Scientist: This site on a Bacillota penicillin-binding protein mixes lysines and arginines with threonines and aromatic rings. How does a small binder satisfy both charged and nonpolar groups?

The target is: MRFYDSEIKVLEVLWEHGELTAGQIAEILGKEDGWKRTTAYTVVQKCVDKGYIERKKPKFTCKALITKEEAQMSSVSEQIEKSYPSKIAFFKAYLNKDNLTNDEIKGLFQVIDDLKK

The starting minibinder is: NELELLEKALEAALDLGFEFVDKYYLGIDDEEIDRAWDEFYDLYNKNVVKGDDDDDPEEVEFADENVEKLLEALFKVVEVVIKYLKEK

Folding the sequences together gives this model.
């Protein structure tokens, strides 16, 4: 899943401030990033259409449906999928750079054992 | 060019209208205002040209045949808010 920079800016406002109306989002982005109000309302609607934001009537209060962690992980996963044939291929390439100590390797086995449970 | 100027003027009018609504409507709980706003916002979203891959959202385009209806709906919202504030 790819998030456009404009969509991330709207989500970041909601992650920091909590639930806001589209007008409140527009005021913040206007002050911080020079966005016109029409731009903010349009991008908010794009986020609603994609399911990133829930907008509630009557005041159209917006709530982020995606956490910051979820958005970051989705972006990383997309880049991995584009560059490598599998998640395992990615981990193999990364680990073969001799980046891990024996303690870190033991830690990875523990993580794998925990996932098996 | 004349078309570009018209689009900029429309966008400026919408920006002022949104600023008015943001300032005065947000603290009001009124069904008539809510209904007028729903009608305007639905028209706005139908008439704004949206790109699928737009990383630069600062430019907004409008379908010409609905501009008058869009402005009428915006002015209705403003009218109803003013009416409410006078009767308060």
């Amino acid at each position: 899943m790819r998030f456009y920079d404009s969509e991330i800016k709207v989500l970041e406002v909601l992650w920091e401030h909590g639930e806001l109306t589209a007008g409140q989002i527009a005021e913040i982005l206007g002050k911080e990033d020079g966005w016109k109000r029409t731009t903010a309302y349009t991008v908010v609607q794009k986020c609603v259409d994609k399911g990133y934001i829930e907008r509630k009537k009557p005041k159209f209060t917006c709530k982020a449906l995606i956490t910051k962690e979820e958005a970051q992980m989705s972006s990383v996963s997309e880049q991995i999928e584009k560059s490598y044939p599998s998640k395992i291929a990615f981990f193999k390439a990364y680990l073969n750079k001799d980046n891990l100590t024996n303690d870190e390797i033991k830690g990875l086995f523990q993580v794998i054992d925990d996932l098996k449970k | 060019n004349e078309l570009e100027l018209l689009e900029k003027a429309l966008e400026a009018a919408l920006d002022l209208g949104f600023e008015f609504v943001d300032k005065y409507y947000l603290g009001i709980d009124d069904e008539e205002i809510d209904r007028a706003w729903d009608e305007f916002y639905d028209l706005y979203n139908k008439n704004v040209v949206k790109g699928d891959d737009d990383d630069d959202p600062e430019e907004v385009e409008f379908a010409d045949e609905n501009v008058e209806k869009l402005l009428e709906a915006l002015f209705k919202v403003v009218e109803v808010v003013i009416k409410y504030l006078k009767e308060k």

Colleague: All structures and binding outcomes here are computed, not measured. Each mutant is compared with its parent, the best design so far.

Scientist: What comes of F to W at position 18 and L to I at position 26, in helix 1?

Colleague: A predicted loss. Neither design docks convincingly, so contacts cannot explain it.

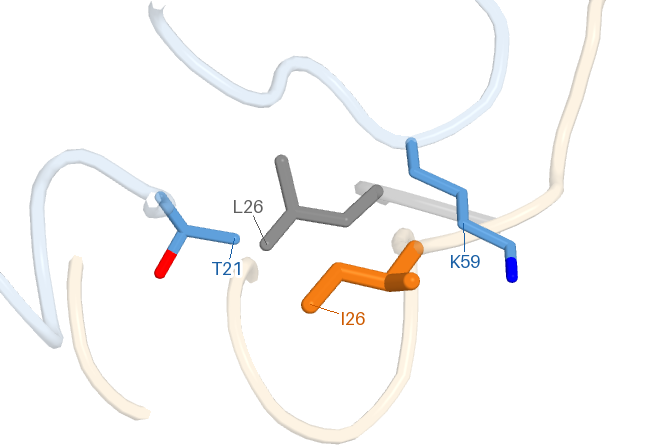
L to I at position 26 is overlaid near target T21 and K59, with the old side chain gray, the new orange and the target blue. Dashes in these pictures mark polar contacts in a single prediction; only those that persist from model to model count as bonds in the text.

Scientist: And L to T at position 10 and E to R at position 11 in helix 1, with W to F at position 37 in helix 2?

Colleague: A large predicted gain, making this the parent. The binder now settles into place, its R11 hydrogen-bonding to target T38 and T39. Its F37 grazes target P58 and F60, while T10 makes no lasting contact. No single mutation can take the credit.

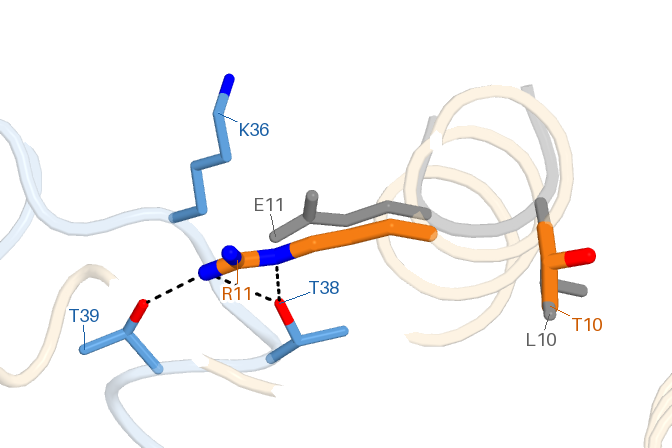
E to R at position 11 and L to T at position 10 appear with target K36, T38 and T39.

Scientist: In the loop, D to T at position 52 and V to I at position 60?

Colleague: They are predicted to improve binding, and both are kept. The old residues only brush the target. Now T52 rests against target T42 and makes a backbone hydrogen bond to K46, while the larger I60 meets target T38, suggesting a snugger fit.

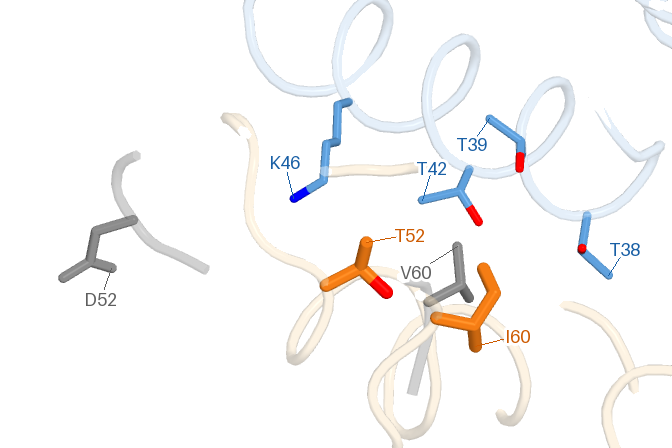
V to I at position 60 and D to T at position 52 appear with target T38, T42 and K46.

Scientist: V to E at position 49, in helix 2, with T to Y at position 52?

Colleague: A large predicted loss. Valine lies against target T42 and Q45, with a backbone hydrogen bond to K46, which glutamate merely skims. The tyrosine reaches target T42, V43 and K46, apparently without compensating.

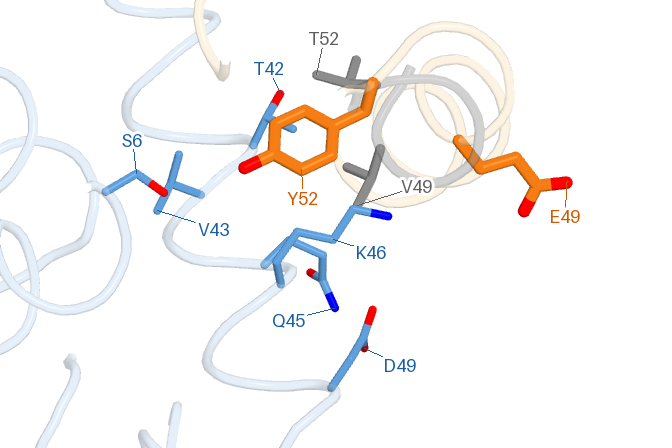
T to Y at position 52 and V to E at position 49 appear with target T42, V43, Q45 and K46.

Scientist: L to P at position 26, with D to G at position 55 in the loop?

Colleague: The pair is predicted to impair binding severely. Leucine's packing against target T21 and K59 fades, as does aspartate's against target Y4. Proline may also distort the helix, and glycine loosen the loop.

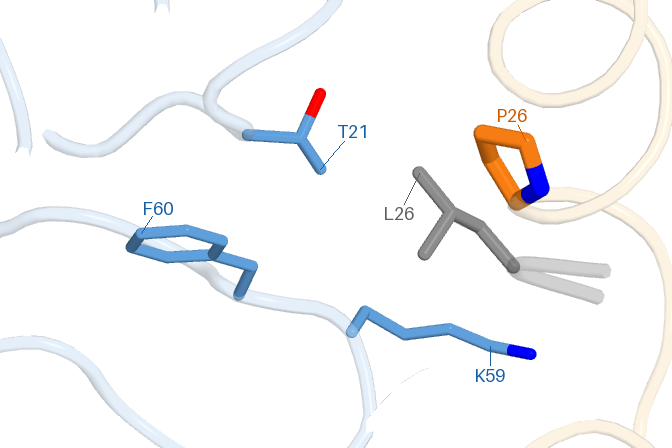
L to P at position 26 appears with target T21, K59 and F60.

Scientist: D to L at position 34 and D to A at position 38 in helix 2, plus P to S at position 57 in the loop?

Colleague: A large predicted loss, with no reliable placement. In the parent, D34 touches target P58, D38 forms a salt bridge with target R55, and P57 meets target S6 and V43. Removing acids beside a basic patch plausibly contributes.

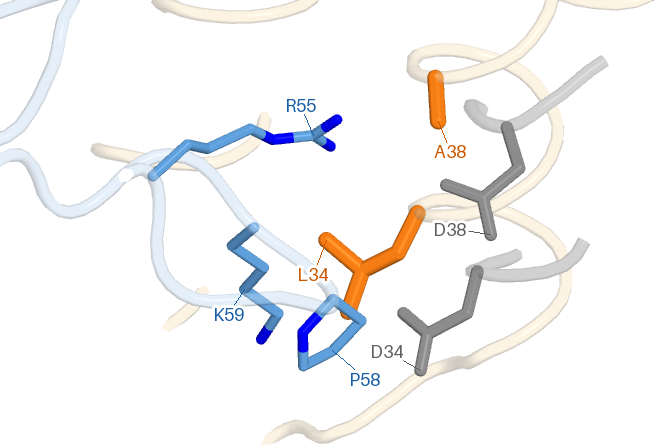
D to L at position 34 and D to A at position 38 are overlaid near target R55, P58 and K59.

Scientist: L to P at position 26 with Y to I at position 41, in helix 2?

Colleague: The predicted loss is large. Proline hardly reaches target K59, and isoleucine trades tyrosine's contacts with target Q45 and F60 for the target's own Y41. Either mutation could be responsible.

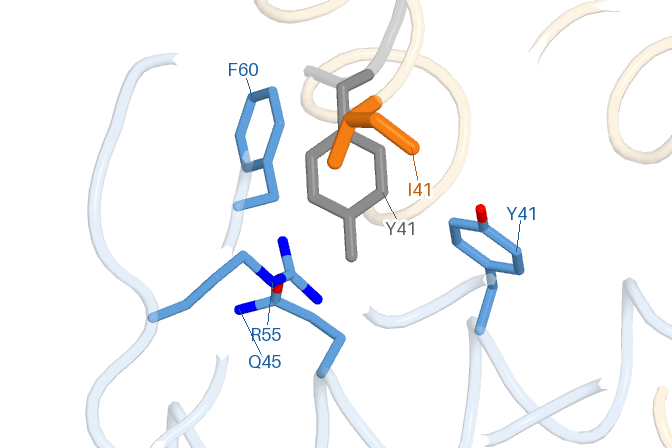
Y to I at position 41 appears with target Y41, Q45, R55 and F60.

Scientist: R to K at position 11 and Y to F at position 25 in helix 1, plus D to K at position 34?

Colleague: These are predicted to impair binding greatly, leaving the docking uncertain. The parent's R11 grazes target T38, while its Y25 and D34 lean on target K59 and P58 respectively. That basic loop may repel a lysine at position 34.

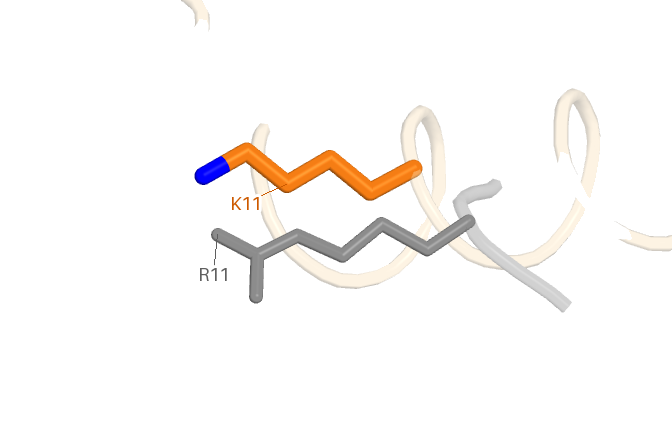
R to K at position 11 appears with no target residue near enough to draw.

Scientist: A to R at position 9 in helix 1, and D to P at position 54 in the loop?

Colleague: A large predicted loss. Position 9 stays off the interface. Proline retains contact with target Y4 but cannot replace aspartate's salt bridges to K46 and K50, a likely cost.

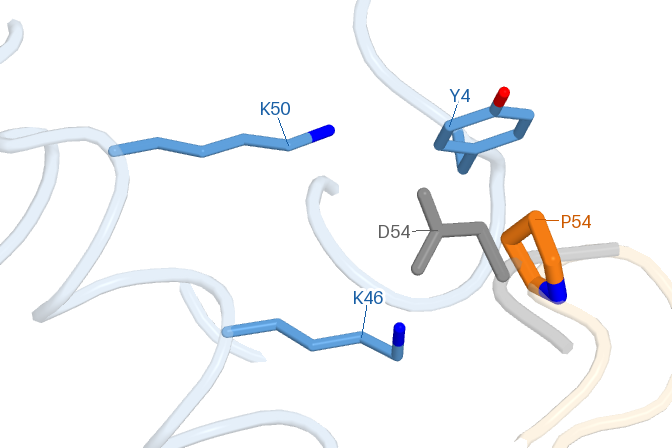
D to P at position 54 appears with target Y4, K46 and K50.

Scientist: D to F at position 22, in helix 1, with Y to E at position 41?

Colleague: They are predicted to impair binding sharply, and no dependable arrangement remains. The aspartate pairs with target R37 and hydrogen-bonds to target Y41, bonds phenylalanine cannot make. The binder also loses its ring against target Q45 and F60.

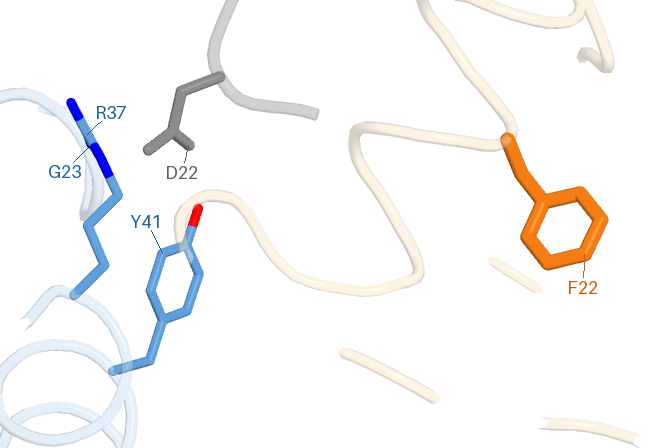
D to F at position 22 is overlaid near target G23, R37 and Y41.

Scientist: R to N at position 11 and L to M at position 26?

Colleague: A large predicted loss, which the contacts explain poorly. Position 11 skims target T38 either way. Methionine keeps target K59 but loses T21, and binder E58 leaves target W35.

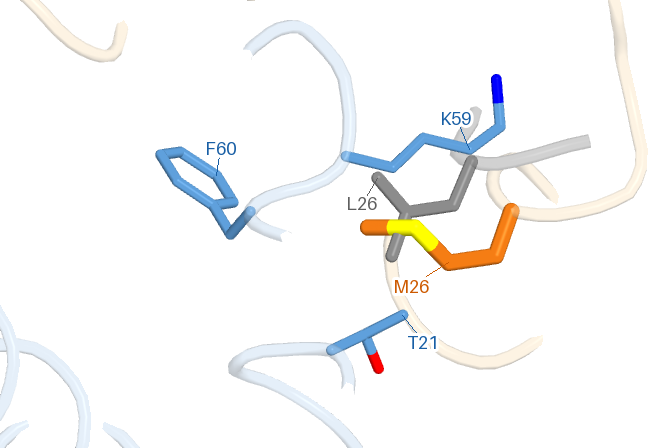
L to M at position 26 appears with target T21, K59 and F60.

Scientist: Y to I at position 41, with E to S at position 58 in the loop?

Colleague: A predicted gain, and this becomes the parent. Isoleucine gives up the hydrogen bond to target Q45 but nestles among target Y41, R55 and F60, which may suit a compact hydrophobe. Serine loses glutamate's contact with target W35 and just brushes T39. Elsewhere, binder D15 gains a hydrogen bond to target R37's backbone. The earlier loss with this isoleucine therefore probably reflects its proline partner.

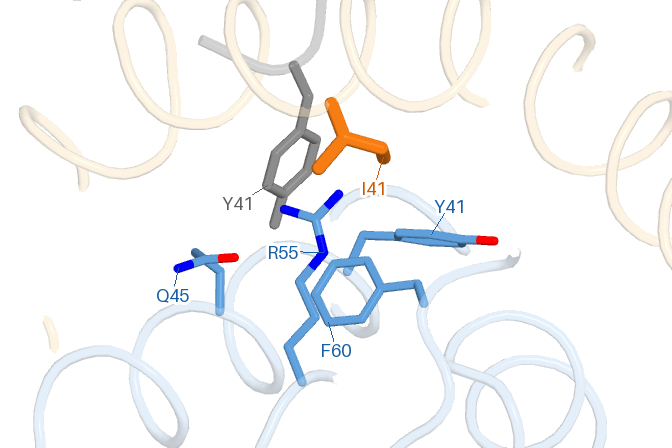
Y to I at position 41 is shown among target Y41, Q45, R55 and F60.

Scientist: Y to W at position 25, Y to F at position 44 in helix 2, and P to F at position 57?

Colleague: This mutant is predicted to impair binding. Position 25 still meets target K59, and F57 touches more of the target than proline does. However, position 44 loses its hydrogen bonds to target T42 and the T38 backbone, which may outweigh the extra packing.

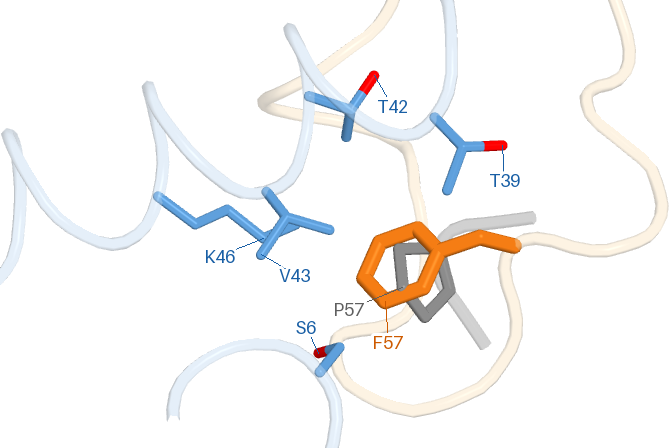
P to F at position 57 appears with target S6, T39, T42, V43 and K46.

Scientist: L to P at position 26, with D to P at position 56 in the loop?

Colleague: A large predicted loss. Position 56 gains contact with target W35 and T39, but position 26 leaves target Q24, its partner in this parent. Binder R11 also loses its hydrogen bonds, perhaps because helix 1 shifts.

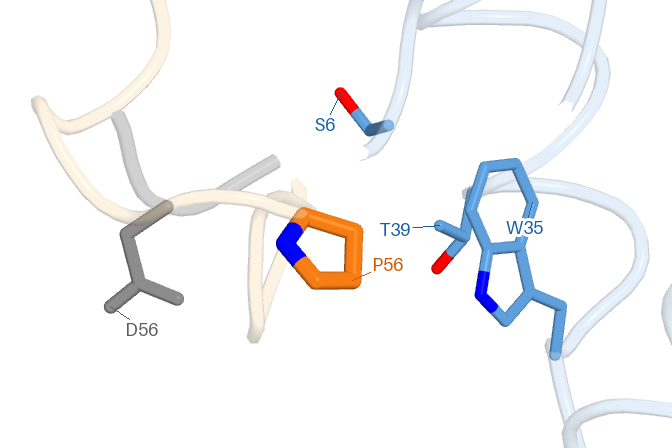
D to P at position 56 is overlaid near target S6, W35 and T39.

Scientist: R to E at position 35 and G to L at position 51, in helix 2, with D to P at position 56?

Colleague: Predicted binding is about level, so the parent stays. Position 35 remains out of contact. Leucine newly meets target T42 and K46, and proline meets target W35 and T39, but packing lost by binder L14, Y44 and P57 may offset this.

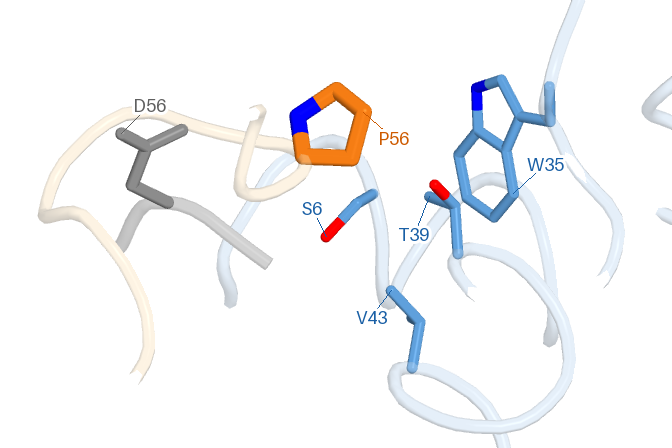
D to P at position 56 is overlaid near target S6, W35, T39 and V43.

Scientist: D to E at position 38 and T to S at position 52?

Colleague: The result is a large predicted loss. The longer glutamate touches target K57 and F60 but lacks aspartate's salt bridges to R55 and K57. Serine loses threonine's hold on target T42 and K46. Exact shape seems to matter at one or both positions.

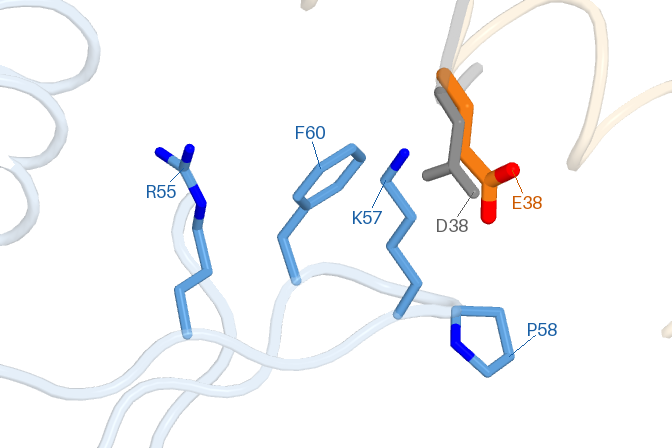
D to E at position 38 appears with target R55, K57, P58 and F60.

Scientist: D to P at position 56, with K to E at position 69 in helix 3?

Colleague: Predicted binding is essentially unchanged, and neither is kept. Position 69 stays clear of the target. Proline adds packing against target S6, W35 and T39, perhaps balanced by binder R11 losing its hydrogen bonds.

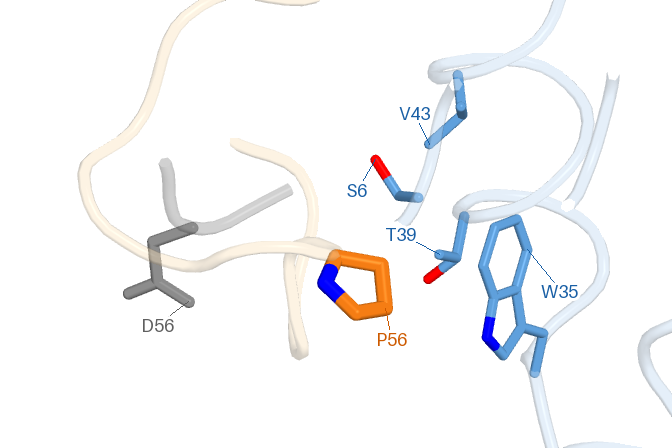
D to P at position 56 is overlaid beside target S6, W35, T39 and V43.

Scientist: Which design comes out best?

Colleague: The one carrying binder T10, R11, F37, I41, T52, S58 and I60, a large predicted gain over the start with a confidently modelled interface: NELELLEKATRAALDLGFEFVDKYYLGIDDEEIDRAFDEFIDLYNKNVVKGTDDDDPSEIEFADENVEKLLEALFKVVEVVIKYLKEK

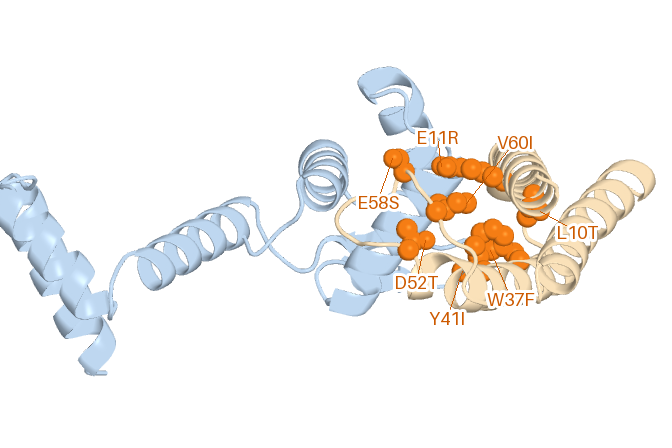
The final complex shows the target pale blue and the binder pale orange, with mutated side chains as orange spheres.

Scientist: So what does this target want?

Colleague: The predictions favor aspartates facing its basic residues: binder D22 at target R37, D38 at R55 and K57, and D54 at K46 and K50. They also favor hydrogen-bonding side chains, binder R11, D15 and Y44, around the target's threonines. Branched side chains supply packing, with binder I41 between target Y41 and F60, V49 and T52 against target T42, and I60 against target T38.

Because the mutations come in groups, individual lessons remain inferences. Still, the predictions favor keeping leucine at binder position 26 and avoiding proline there, leaving the salt-bridging aspartates at their present length and charge, and not trading hydrogen bonds for bulk.